The target is the MmyB-like transcription regulator ligand binding domain-containing protein from Streptomyces sp. MUSC 14.

Target sequence: MRMAPSANSRYDVLAWNRPYRLMWPRFIERGELNLLCEVFLVPPCCNTMENRDTELPALVATFRAAYARHLKEPAWTGLVRRLSAASPEFAALWAAQDVALPVTREFRTYGNPAVGQVVYRCTTLAVTATPETCINVYTPADDVSRERVAWLLAHPGEIPAPAHTR

Starting minibinder sequence: MSTKEEFEKEIEKVPDEKLDKLFDFFMDDFDMSEGIEGLFKKLSKEEKKEILKQLFDALVDKLGIDPEELRKKSKDFIKSL

A model of the two together, with the target as the first chain:
């Protein structure tokens, strides 16, 4: 019942398992497969991240630390340009020029339109042969979260359409 | 020797063809998409073992799973294959 995406330091999601797809089906359907784009460009009714006031500054500061190793790579500069043009929130955080090492959080809370909030215990597995690639493992942290994930696994076709359709 | 060190020694003896199954066992997910399964399968045996050691440690340290119970279950699972 554990969710596992594989991601790189640019926050591209490269692979996932079935529980991950069922937790974030609209993210998968959109096909962008980038967590920065998901949290900054997806409308609030479809935004899965909780605790945005603390999480987004940390996310951008961590991304900036990785960006420093990729300053002239078009995929990296293009991502920043697109996010800055499309998201005033990202642009403001990027302009602050904060840099941080990755924050290890024991728990993260995400929303799902079918089951509501799910609390996960979080860990990261480094893929040593592919630098800057990891597998993130999310385990439901309490009984309510386990029941909600179990429900998603049992009802794969019942995930609601988003409130916005545009 | 700690339980983690015992597991690390045991993982070195696991046949290469069983490493993929052990990953699925620790992930507690029998309906894996080819995405993550495919990524793990493409790794070298040394990379697979390192990831399994990290996963064992994380299940113990971050998720509070009893290290002796996890080691025994993993050993019993490998024997059942």
């Amino acid at each position: 019942m554990r969710m596992a995406p594989s991601a790189n330091s640019r926050y591209d999601v490269l692979a996932w398992n079935r529980p991950y797809r069922l937790m974030w089906p609209r993210f998968i359907e959109r096909g962008e497969l980038n967590l920065l784009c998901e949290v900054f460009l997806v409308p609030p009714c479809c935004n899965t991240m909780e605790n945005r006031d603390t999480e987004l500054p940390a996310l951008v500061a961590t991304f900036r630390a990785a960006y420093a190793r990729h300053l002239k790579e078009p995929a990296w500069t293009g991502l920043v340009r697109r996010l800055s043009a499309a998201s005033p929130e990202f642009a403001a955080l990027w302009a602050a020029q904060d840099v941080a090492l990755p924050v290890t959080r024991e728990f993260r809370t995400y929303g799902n339109p079918a089951v509501g909030q799910v609390v996960y215990r979080c860990t990261t597995l480094a893929v040593t042969a592919t630098p800057e690639t990891c597998i993130n493992v999310y385990t439901p942290a309490d009984d309510v979260s386990r029941e909600r994930v179990a429900w998603l696994l049992a009802h794969p076709g019942e995930i609601p359409a988003p409130a916005h359709t545009r | 020797m700690s339980t983690k060190e015992e597991f690390e020694k045991e993982i070195e003896k696991v046949p290469d063809e069983k490493l993929d199954k052990l990953f699925d066992f620790f992930m507690d997910d029998f309906d894996m998409s080819e995405g993550i399964e495919g990524l793990f399968k493409k790794l070298s045996k040394e990379e697979k073992k390192e990831i399994l050691k990290q996963l064992f440690d994380a299940l113990v340290d971050k998720l509070g799973i009893d290290p002796e119970e996890l080691r025994k279950k993993s050993k019993d699972f490998i024997k059942s294959l």

All structures and outcomes here are a model's predictions, plausible but untested by experiment.

The first design, M27Q+Q54D+K62E, is predicted to be harmful, so the starting sequence remains the reference, the best design so far. There, binder Met27 rests against target Arg2 and Val137, while binder Gln54 and the backbone of Lys62 hydrogen-bond to target Ala126 and Arg121, respectively. The mutant cannot be placed reliably, and no single mutation can be blamed.

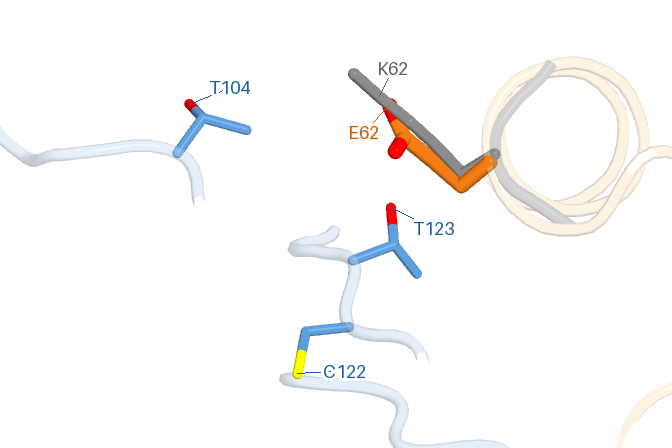
K62E overlaid on the earlier pose, with the old side chain gray, the new one orange, and target Thr104, Cys122 and Thr123 blue. These views use one predicted model apiece and draw its polar contacts as dashes; the description keeps to bonds found in a majority of the models.

M32L is also predicted to be harmful and is dropped. Met32 lies in a binder loop against target Asn17, and with leucine the model finds no convincing binding mode. A branched hydrophobic side chain may sit poorly beside that polar amide.

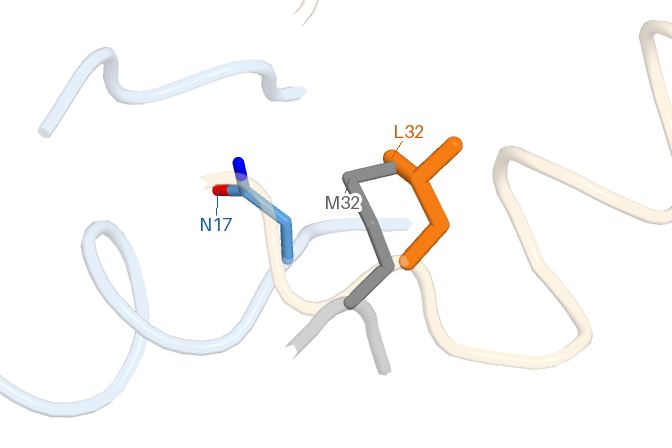
M32L beside target Asn17.

The prediction for F30M is harmful, leaving the reference unchanged. Phe30, in the same binder loop, makes no lasting contact with the target, yet the docking becomes uncertain when it is replaced. The contacts do not explain this.

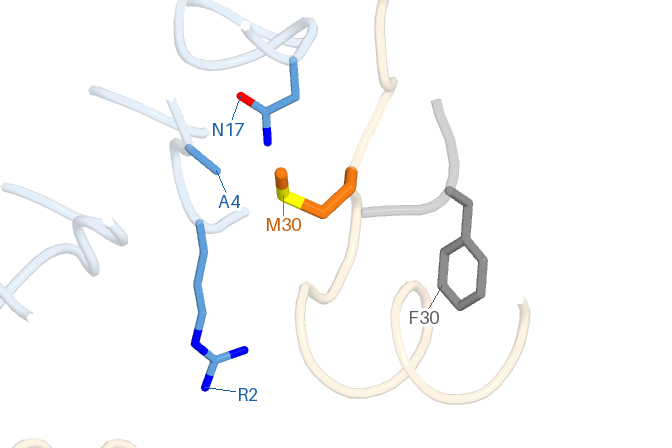
F30M overlaid on the earlier pose, near target Arg2, Ala4 and Asn17.

I65F is predicted to be harmful and is set aside. Binder Ile65, in the loop after helix 4, only grazes target Arg2. The mutant has no well-defined position on the target, perhaps because the larger ring is hard to accommodate.

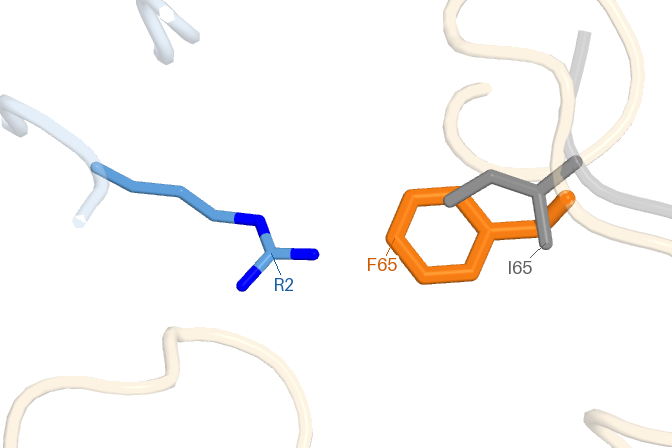
I65F beside target Arg2.

F30M+M32D+L39F is predicted to be helpful and becomes the reference. On binder helix 3, Leu39 touched only target Ile135, whereas Phe39 also reaches Ser6, Ala15, Val127 and Thr133. Binder Ile51 now meets target Ile135 too. In the binder loop, Asp32 keeps the contact with target Asn17, and Met30 has no steady partner on the target. The aromatic ring plausibly fills a largely nonpolar patch more completely, although its contribution cannot be separated from the other two mutations.

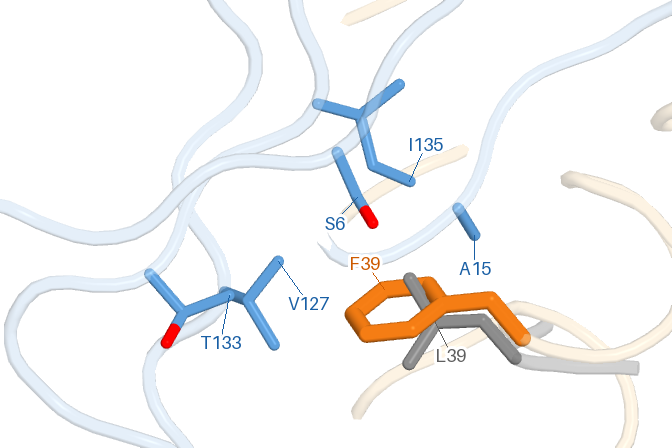
L39F among target Ser6, Ala15, Val127, Thr133 and Ile135.

Against this new reference, D29Q is predicted to be very harmful. Binder Asp29 hydrogen-bonds to target Asn17, and with glutamine no dependable complex emerges. The short, charged side chain may hold the loop in a way that a longer, neutral one cannot, and Asp29 stays.

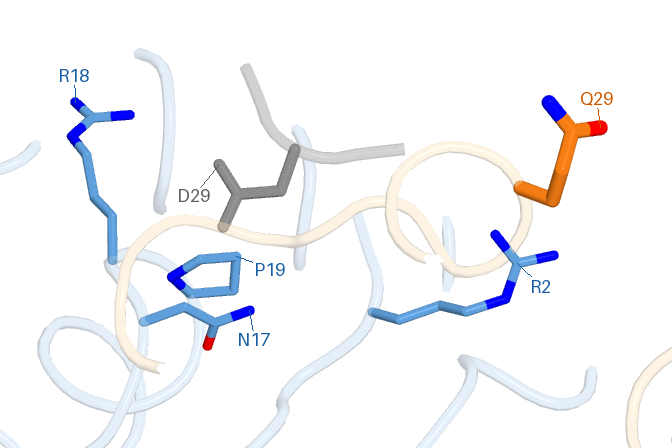
D29Q overlaid on the earlier pose, with target Arg2, Asn17, Arg18 and Pro19.

F26Y+G35Y+L43D is predicted to be very harmful as well and is discarded. In the reference, the backbone of binder Phe26 bonds to target Arg2, binder Gly35 skims target Ala15 and Trp16, and binder Leu43 brushes target Val127. The mutant cannot be docked with confidence. Crowding where glycine was, or a charge beside valine, could be responsible, but neither is tested alone.

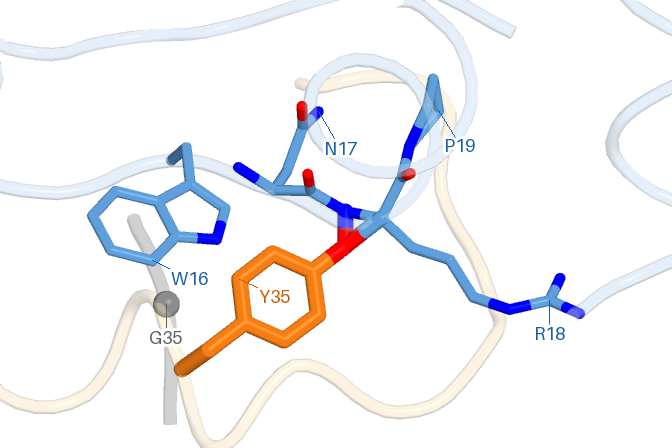
G35Y near target Trp16, Asn17, Arg18 and Pro19.

I51M comes out as harmful in the prediction and is not kept. On binder helix 4, Ile51 sits against target Leu125 and Ile135. Methionine keeps Ile135 but trades Leu125 for Val127, while binder Gln54 also loses target Leu125 and binder Met27 loses target Arg2. The compact, branched isoleucine probably seats the helix better on the target's strands.

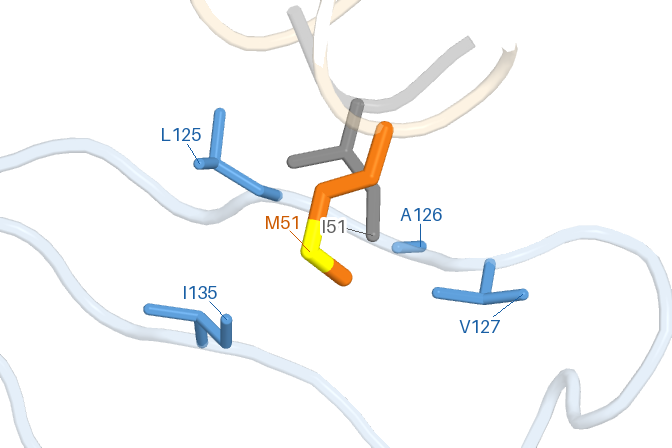
I51M with target Leu125, Ala126, Val127 and Ile135.

D31S is predicted to be harmful, so the reference stands. Either side chain at this binder loop position makes only glancing contact with target Arg18, but the mutant loses the hydrogen bond from binder Asp29 to target Asn17. Asp31 may help orient the loop, possibly through attraction to the arginine.

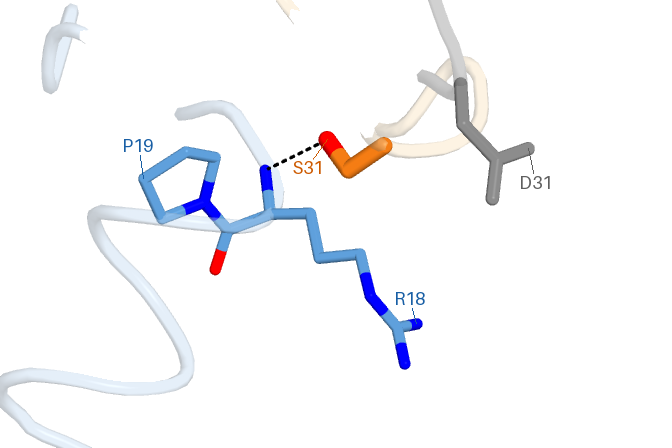
D31S near target Arg18 and Pro19.

K62H is predicted to be helpful and is carried forward. Lys62, on binder helix 4, lay against target Thr123 and hydrogen-bonded to the backbone of target Cys122. Histidine gives up these contacts, keeps the bond from its own backbone to target Arg121, and now leans on that arginine. A mostly neutral ring is probably a better neighbor for arginine than a positively charged lysine.

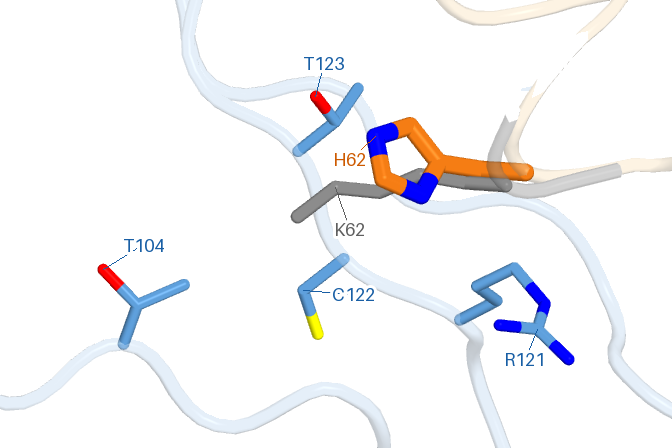
K62H with target Thr104, Arg121, Cys122 and Thr123.

The model predicts E47F to be very harmful, and it is dropped. Glu47, on binder helix 4, lies along the target loop from Val127 to Ala129 and bonds to the backbone of Thr128 and Ala129. Phenylalanine touches only Ala129. Binder Phe39 also loses target Ser6 and Ala15, and binder Asp28 loses its backbone bond with target Met1, suggesting that the bulky ring shifts the binder in its site.

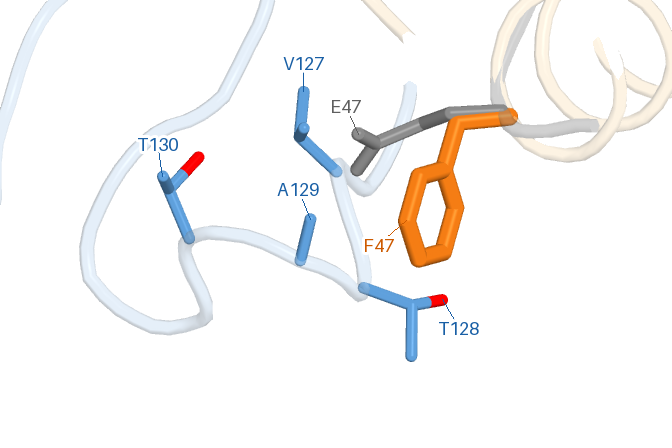
E47F beside target Val127, Thr128, Ala129 and Thr130.

D28N+Q54M+L63I is predicted to be very harmful and goes no further. In the reference, binder Asp28 pairs backbones with target Met1, binder Gln54 touches target Leu125 and bonds to the Ala126 backbone, and binder Leu63 meets target Arg121 and Thr139. The mutant's placement is unreliable. Methionine cannot reproduce glutamine's hydrogen bonding, which is one possible cause, but the other mutations may contribute.

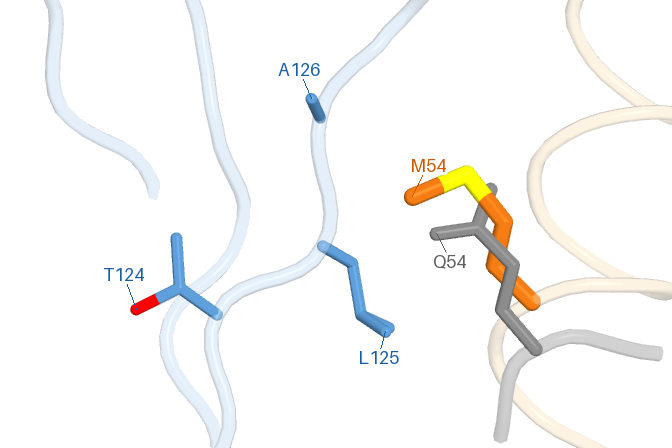
Q54M beside target Thr124, Leu125 and Ala126.

L63Q is predicted to be harmful, so leucine stays. Glutamine at this position on binder helix 4 keeps the contact with target Thr139 but loses Arg121. Leucine may be a better match for the aliphatic part of the arginine side chain.

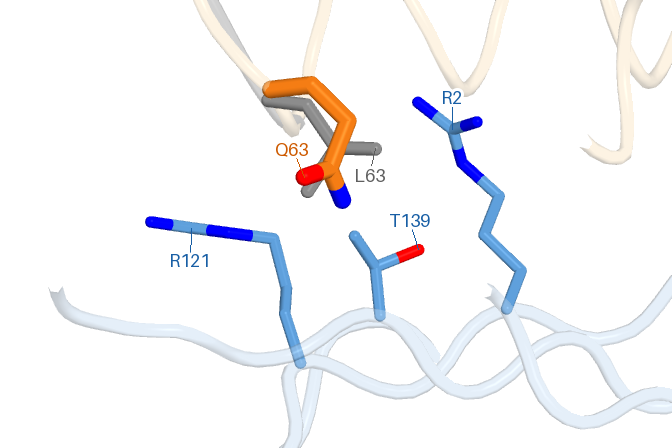
L63Q with target Arg2, Arg121 and Thr139.

E47A is predicted to be very helpful and joins the reference. Binder Ala47 makes no persistent target contact, giving up both the packing and the hydrogen bonds that glutamate made along the target loop from Val127 to Ala129. Those losses cannot explain the gain by themselves. Taken with E47F, the result suggests that a small side chain here lets helix 4 settle better, and binder His62, further along that helix, does engage the target more broadly in this design.

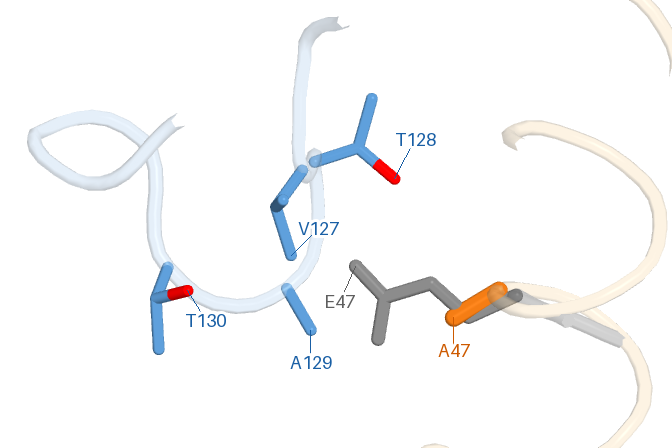
E47A beside target Val127, Thr128, Ala129 and Thr130.

For H62N, the predicted effect is very harmful, and histidine is retained. Binder His62 now nestles against target Arg121, Cys122, Val137 and Thr139 and hydrogen-bonds to Thr123 and Thr139. Asparagine engages only Arg121 and Thr123. The salt bridge from binder Asp61 to target Arg121 disappears, as does the contact of binder Leu55 with target Val137, although binder Met27 and Leu63 pick up target Val137 and Thr139, respectively. The ring seems to combine packing and hydrogen bonding in a way the smaller amide cannot.

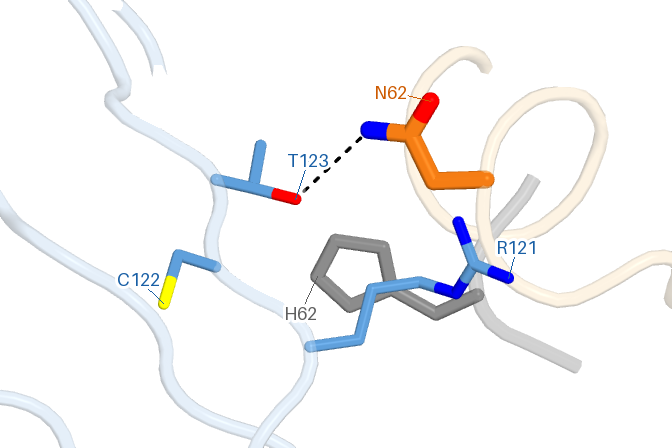
H62N with target Arg121, Cys122 and Thr123, the old binder overlaid on the new pose.

L59H is predicted to be harmful and is left behind. Leu59, on binder helix 4, rests against target Arg2, and histidine hydrogen-bonds to it instead. Binder Ala47 gains target Val127, but binder Leu55, Ala58 and Asp61 lose their respective packing on target Val137, packing on Thr123 and salt bridge to Arg121. The new bond appears to come at the expense of the helix's overall fit.

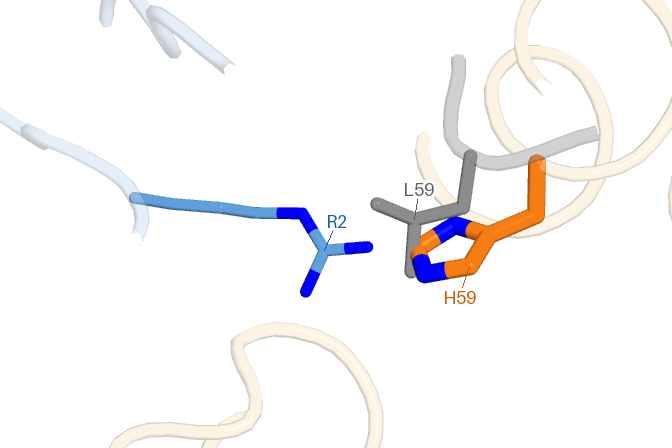
L59H beside target Arg2.

F26D is predicted to be very harmful, and the reference holds. Phe26, on binder helix 2, bonds to target Arg2 through its backbone, which aspartate could in principle do too, yet the model no longer settles on a complex. The ring may support the binder's own fold and so keep that backbone in place.

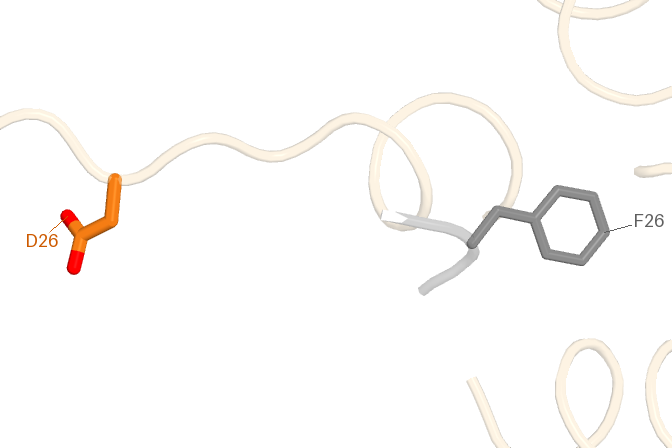
F26D overlaid on the earlier pose, with no target residue near enough to draw.

M27G+D28L+G35S is predicted to be harmful and is not adopted. Binder Met27 touched target Ala4, while Gly27 only grazes target Met1 and Arg2. Binder Leu28 takes over Ala4 and bonds through its backbone to target Asn17 instead of Met1. Binder Ser35 sits more firmly on target Ala15 than glycine did, and binder Glu34 and Glu50 gain target Trp16 and Val127, respectively. However, binder Ile36 loses target Ala4, Ser6 and Ile135. That loss may outweigh the gains, though it cannot be traced to one mutation.

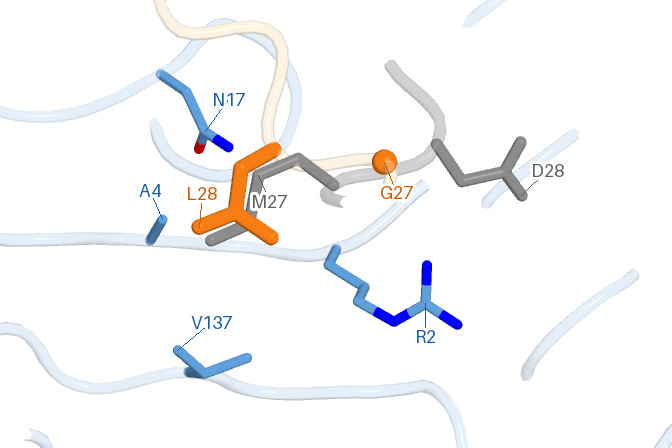
D28L and M27G with target Arg2, Ala4, Asn17 and Val137, the old binder overlaid on the new pose.

The best design overall is F30M+M32D+L39F+E47A+K62H, which is predicted to be far better than the start and has a confidently modelled interface.

Final sequence: MSTKEEFEKEIEKVPDEKLDKLFDFFMDDMDDSEGIEGFFKKLSKEAKKEILKQLFDALVDHLGIDPEELRKKSKDFIKSL

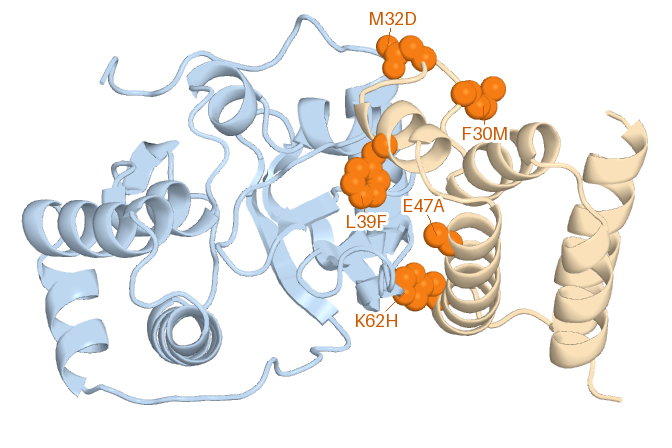
The final complex, with the target pale blue, the binder pale orange and the side chains that differ from the start as orange spheres.

The predictions favor a binder with a hydrophobic center laid across the target's strands. Binder Ile36 and an aromatic Phe39 cover the patch around target Ser6, Ala15 and Ile135, although Phe39 was only introduced alongside other mutations. The aliphatic Ile51 and Leu55 of the binder extend this surface over target Ile135, Leu125 and Val137. Along binder helix 4, the model prefers a small residue at 47, leucine at 59 and histidine at 62, with Gln54 bonding to the backbone of target Ala126 and Asp61 pairing with target Arg121. Elsewhere in the binder, it favors keeping Phe26, the loop aspartates at 29 and 31, and the aliphatic Leu63 and Ile65, even where direct contact is sparse.

The predictions argue against a bulky ring at binder position 47, methionine at 51, a small amide at 62, and the polar replacements tried at 26, 59 and 63. On this target, an extra hydrogen bond appears to be worth less than keeping the helices well seated.